# Minibinder substitutions against a DUF4253 protein

The target is a bacterial DUF4253 domain-containing protein. Its binding site combines a largely hydrophobic helical surface with an acidic patch around a tryptophan.

Target sequence: MDKYQQVREVGTNGDNYDLSTEDLIEQFQYWDAQYSIELSDIEFDAVTVTFNNLPEDLTELAVEIYEFCPDIIDQHFGCMADAIAIAEEFNQPLSVEIQVLLKDIDLTDEDYGFELLKRSLEINKAVTLWWD

Starting binder, 64 residues: MTFKERLDELEGATEEDKRIALRIAKVFERRGIKRGKKRAARFYLDEFLPDSPSKEEIIEIFAQ

Co-folded model of the target and the binder:
């Protein structure tokens, strides 16, 4: 059974990001050759990728993920300063999962979202990508 | 309708839920978030309104 069969059947909303279903599969094939991946939660607007063999230095992979799915940083990991501001404004502490990611992070570094993505990969061995 | 007007139509949303949602909407506006809004909103609402019965309805308003 072709492991990308469900990706083809579901298709992708990636057109808004100039990505076709074929572009997704090509990227996944590249990552599979490098890191031995598994795909799960395959949806029209999202896919979860598990990396069975993560490299010790995650910098190159994190750049590849960002180029493929910019929103993961631009609308999530790079927005943690805003999440902290909201938590303080409403006196509502962030979840333990987020607090672990944020420990010792330098929020004045404009690339802090990139560091958070790498930490999340180290912890979860996986990432959810979306194009909704 | 405006974002606030759509929030005000929700019968199950508390005033605190609406204040938090409006504050999150200001983040979206300031950062210029135009795509991926459903997933971006879910991050914030799972974090700040985890138990709100209106959470999914609010996410859908963000997605519009």
């Amino acid at each position: 059974m072709d492991k990308y069969q469900q990706v083809r059947e579901v298709g992708t909303n990636g057109d808004n990001y100039d990505l076709s279903t074929e572009d997704l599969i090509e990227q996944f094939q590249y990552w599979d050759a490098q890191y031995s991946i598994e795909l799960s939660d395959i949806e029209f607007d999202a896919v979860t990728v598990t990396f069975n063999n993560l490299p010790e230095d995650l910098t190159e992979l994190a750049v590849e993920i960002y180029e493929f799915c910019p929103d993961i940083i631009d609308q999530h990991f790079g927005c943690m300063a805003d999440a902290i501001a909201i938590a303080e404004e409403f006196n509502q502490p962030l979840s333990v999962e987020i607090q672990v990611l944020l420990k010792d992070i330098d929020l004045t570094d404009e690339d802090y979202g990139f560091e958070l993505l790498k930490r999340s990969l180290e912890i979860n061995k996986a990432v959810t990508l979306w194009w909704d | 309708m405006t974002f606030k007007e759509r929030l005000d139509e929700l019968e199950g949303a508390t005033e605190e839920d609406k204040r938090i949602a409006l504050r999150i909407a200001k983040v979206f506006e300031r950062r210029g978030i135009k795509r991926g809004k459903k997933r971006a909103a879910r991050f914030y609402l799972d974090e700040f309104l985890p138990d709100s019965p209106s959470k999914e309805e609010i996410i859908e308003i963000f997605a519009q």

Binder helix 2 lies along target D82, I86 and F90, and the following loop hydrogen-bonds to target D132 through its backbone. Helix 3 runs from the target's acidic patch (E43, D45 and D132, around W130) to its L94 and S95.

All structures here are computed, and every change in binding is a prediction rather than a measurement. Each mutant is made from, and compared with, the template, meaning the best design so far.

## The target loop from Q92 to S95

Binder substitution E47Y is predicted to diminish binding. The glutamate rests against target L94 and S95 and hydrogen-bonds to the serine's side chain and backbone. Tyrosine trades all this for contact with target I98, while neighbouring binder F48 loses its contact with target L94 and its backbone hydrogen bond to target Q92. The ring probably fits this loop poorly.

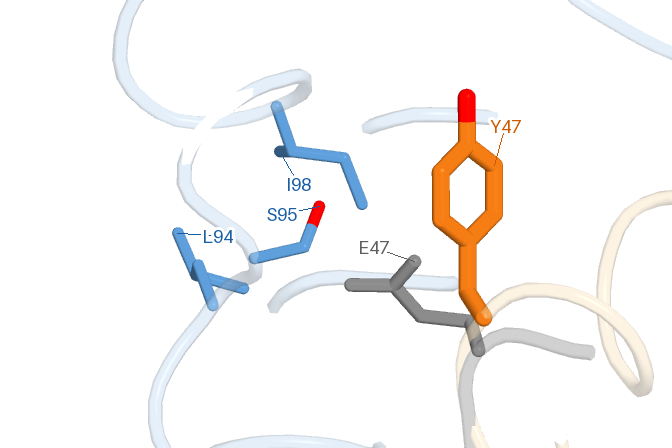
Binder E47Y, with the old side chain in gray, the new one in orange, and target L94, S95 and I98 in blue. The close-ups each come from a single predicted structure, whose polar contacts are dashed; only those that persist from model to model count as bonds in the text.

With E47D, predicted affinity is lower. Aspartate keeps the charge and the same contacts with target L94 and S95, so the contacts do not explain the loss. Its shorter reach may make the hydrogen bonds less favorable. The template keeps E47.

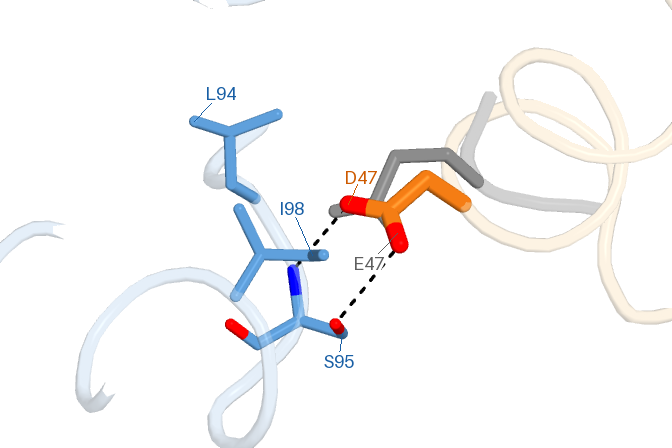
Binder E47D beside target L94, S95 and I98.

E16R, in binder helix 2, makes the modelled interaction stronger. The glutamate only grazes target F90, whereas arginine hydrogen-bonds to target Q92. A longer side chain tipped with donors plausibly bridges the gap, and positive charge may suit this acidic target. R16 joins the template.

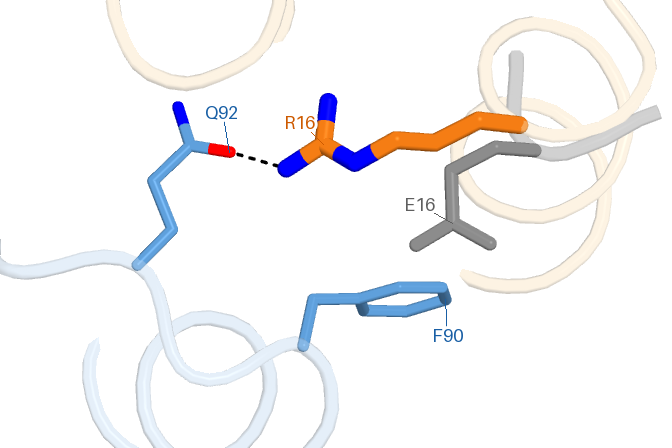
Binder E16R with target F90 and Q92.

## The end of helix 2 and the acidic patch

R31Y leaves predicted affinity about the same. At the end of binder helix 2, arginine touches target C79, forms a salt bridge with D82 and hydrogen-bonds to the D74 backbone. Tyrosine loses the D74 bond but still covers C79, and its hydroxyl bonds to D82. Binder Y44 also gains a hydrogen bond to the target C79 backbone. Gains and losses seem to balance, and R31 stays.

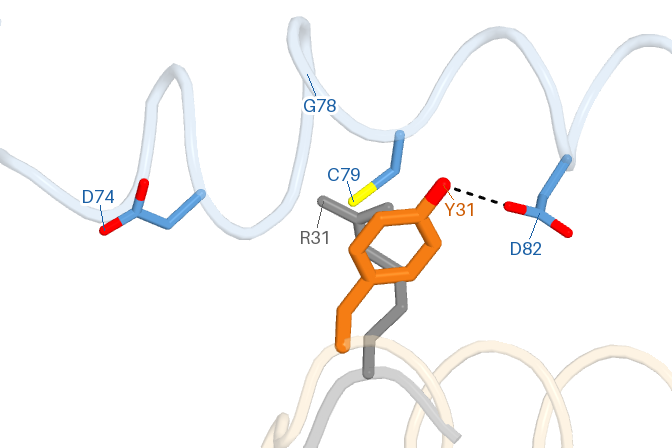
Binder R31Y among target D74, G78, C79 and D82.

R39Y, near the start of binder helix 3, is predicted to boost binding. Arginine forms salt bridges with target E43 and D45 and lies against W130 and D132. Tyrosine gives up those bridges but hydrogen-bonds to D45 and extends the packing to target D45 and A46. Binder K38 meanwhile gains a salt bridge with target D45 and a backbone hydrogen bond to D132. The ring may fill the site better while its neighbour takes over the charge pairing. Y39 is carried forward.

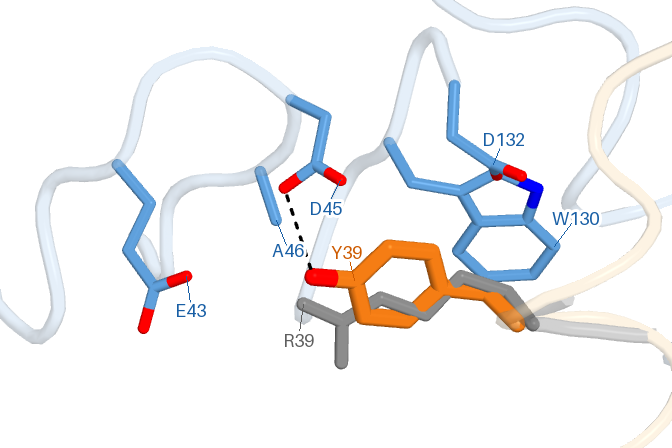
Binder R39Y with target E43, D45, A46, W130 and D132.

## The binder's N-terminus and central loop

The modelled interaction is essentially unchanged by T2S. Neither threonine nor serine makes a lasting contact with the target from this end of the binder, which fits the neutral result. The template retains T2.

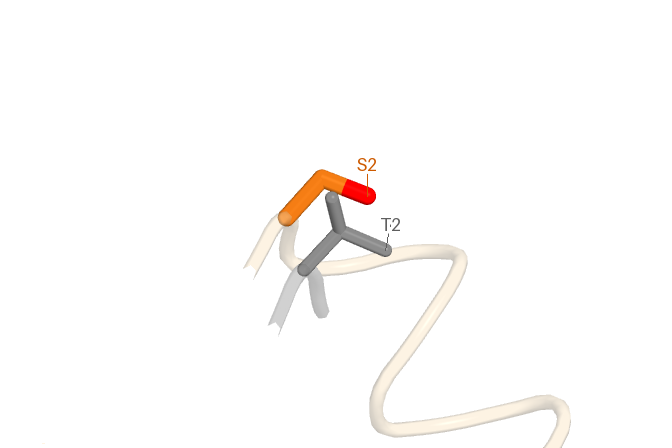
Binder T2S, with no target residue near enough to draw.

For the I33T mutant, predicted affinity is higher. Isoleucine in the binder loop leans on target Q75, while the smaller, more polar threonine has no stable target contact. Elsewhere, binder R31 gains a hydrogen bond to target Q75 and binder F43 reaches target I98, but the loop loses backbone bonds to target Q75 and Y17, and binder K38 loses its salt bridge. The benefit may come from the loop settling differently, although these mixed changes offer no clear cause. T33 enters the template.

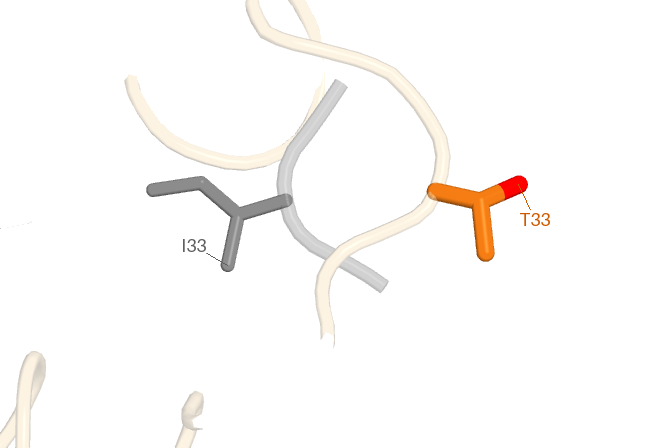
Binder I33T, with the old binder laid onto the new pose and no target residue close enough to draw.

## Helix 3 against target A83 and I86

Y44K makes the modelled interaction much weaker. The binder's tyrosine sits on target A83 and I86, both nonpolar. With lysine, the binder cannot be placed reliably, so there are no new contacts to interpret. A likely cause is the cost of replacing an aromatic ring with a charge on a hydrophobic surface.

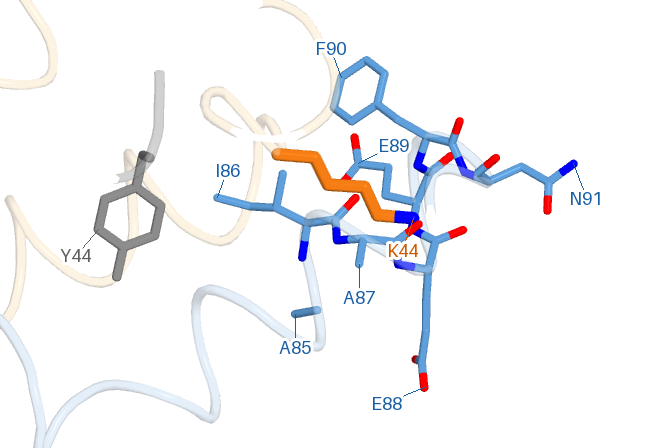
Binder Y44K laid onto the template's pose, near target residues including I86, E89 and F90.

Predicted affinity is also far lower with Y44E, and again no dependable bound arrangement emerges. Since both charges fare badly, the problem is probably the loss of nonpolar packing on target A83 and I86, together with the burial of a charge of either sign. Binder Y44 remains.

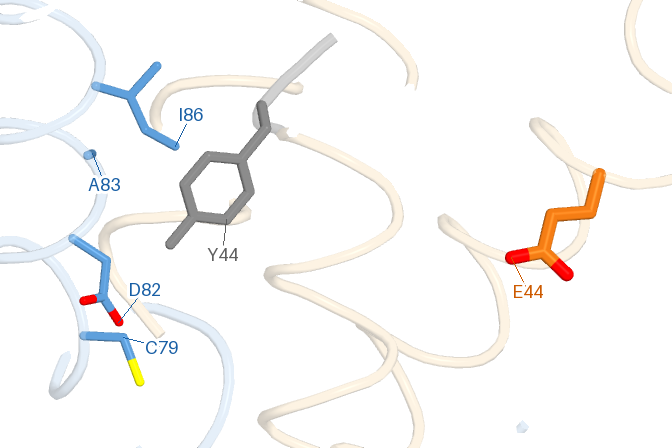
Binder Y44E laid onto the template's pose, with target C79, D82, A83 and I86.

## Around target W130 and C79

Y39F is predicted to diminish binding sharply. Phenylalanine lacks only the hydroxyl, yet the hydrogen bond to target D45 disappears along with the packing on D45, A46 and D132. The ring now lies against target H76 and W130, and binder K38 loses its backbone bond to target D132. This suggests that the hydroxyl holds the ring in place within the acidic patch.

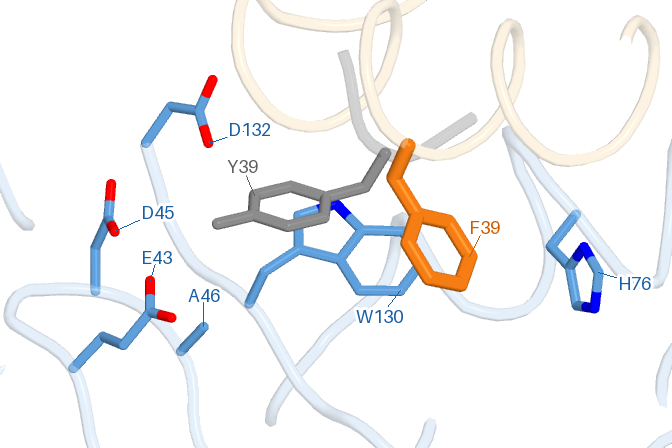
Binder Y39F with target E43, D45, A46, H76, W130 and D132.

The reversion Y39R gives lower predicted affinity. Arginine restores the salt bridges with target E43 and D45 and touches A46 and W130, but lacks tyrosine's packing on D45 and D132. Charge pairing apparently makes up for only part of what the ring and hydroxyl supply.

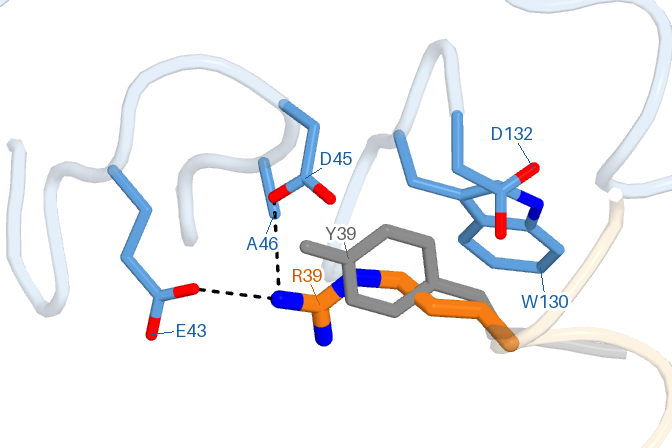
Binder Y39R beside target E43, D45, A46, W130 and D132.

With Y39D, the modelled interaction gets far weaker. Aspartate still touches target W130, but loses the bond to D45 and brings a negative charge close to target D132. Repulsion and reduced packing probably both contribute. The template keeps Y39.

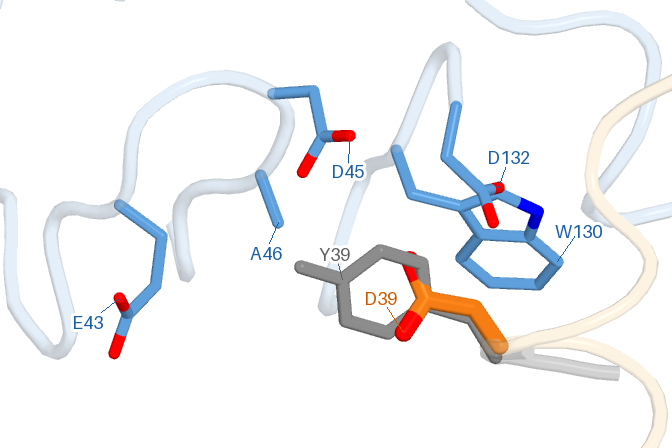
Binder Y39D among target E43, D45, A46, W130 and D132.

R31M has no appreciable effect on predicted binding. Methionine lies against target Q75 and C79, giving up arginine's hydrogen bond to Q75 and salt bridge with D82. Binder A40 gains contact with target Q75, and binder Y44 bonds to the target C79 backbone. The charge at position 31 thus seems replaceable, though the substitution is not kept.

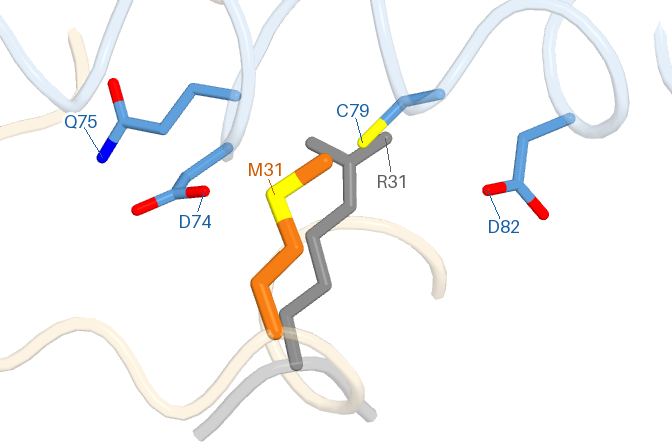
Binder R31M with target D74, Q75, C79 and D82.

Y39K lowers predicted affinity. Lysine pairs with target E43 and touches W130 and D132, but loses tyrosine's contacts with D45 and A46. Like arginine, it costs less than phenylalanine or aspartate, consistent with a site that favors a side chain able to donate a hydrogen bond to its carboxylates. Binder Y39 stays.

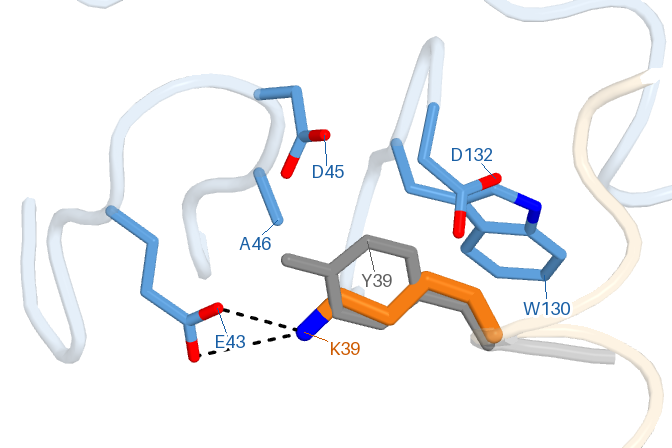
Binder Y39K next to target E43, D45, A46, W130 and D132.

R31W strengthens the modelled interaction. Tryptophan covers target Q75 and C79 and replaces the salt bridge to D82 with a hydrogen bond. In the binder loop, R35 gains salt bridges with target D71 and D74, and the G36 backbone bonds to target Q75, although binder F43 loses contact with target A83. Tyrosine, on an earlier template, and methionine were both neutral here, so the gain may reflect the indole's combination of a broad surface and a donor, or the accompanying loop contacts. W31 joins the template.

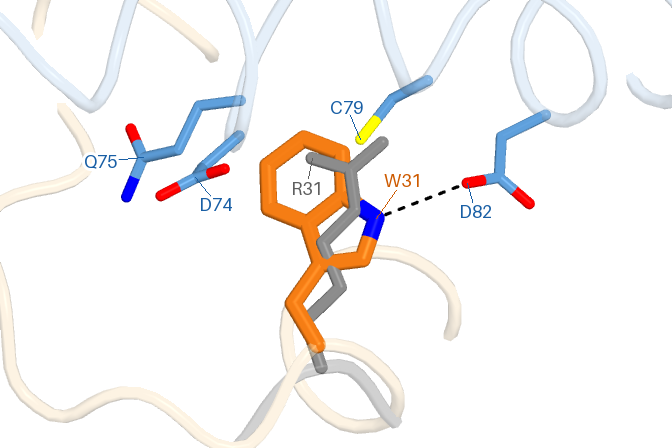
Binder R31W among target D74, Q75, C79 and D82.

## Helix 3 against target S95

E47V is predicted to diminish binding. Valine touches target L94 and makes a backbone hydrogen bond to target Q92, but its short, nonpolar side chain cannot reproduce glutamate's bonds to S95. Taken with tyrosine and aspartate, this suggests that binder position 47 benefits from both a carboxylate and enough length to place it well. E47 is retained.

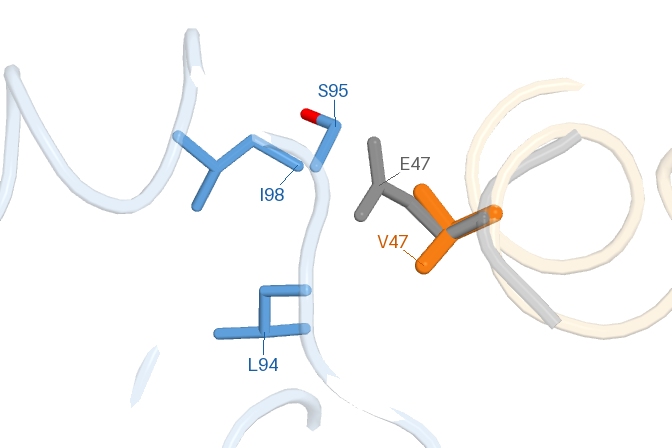
Binder E47V with target L94, S95 and I98.

## The whole interface

The best design carries E16R, R31W, I33T and R39Y. Its predicted affinity is much higher than that of the starting binder, and its interface is modelled with confidence.

Final sequence: MTFKERLDELEGATERDKRIALRIAKVFERWGTKRGKKYAARFYLDEFLPDSPSKEEIIEIFAQ

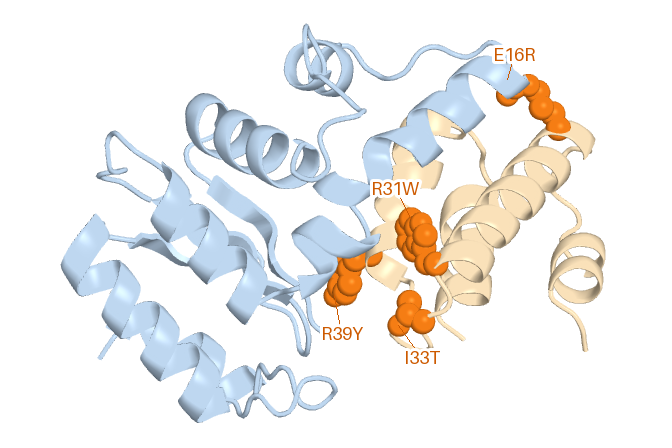
The final complex, with the target in pale blue, the binder in pale orange and the side chains that differ from the start as orange spheres.

The predictions favor side chains that combine packing with a well-placed hydrogen bond: tyrosine at binder position 39, against target W130 and bonded to D45, and tryptophan at 31, over target Q75 and C79 and bonded to D82. They also favor arginine at 16 to reach target Q92, glutamate at 47 for target S95, and threonine over isoleucine at 33. Binder Y44 supplies aromatic packing on target A83 and I86. Binder I20, V27, F43 and F48 extend the nonpolar contact, R23, R30, R35 and K38 pair with target acids, and the loop backbone holds target D132, though these roles are untested by substitution.

The changes most disfavored in the predictions are a charge at binder position 44 and an acid or a ring without its hydroxyl at 39. Replacing E47 with tyrosine, aspartate or valine also costs predicted affinity, as does exchanging Y39 for a basic residue, even though the target surface around it is acidic.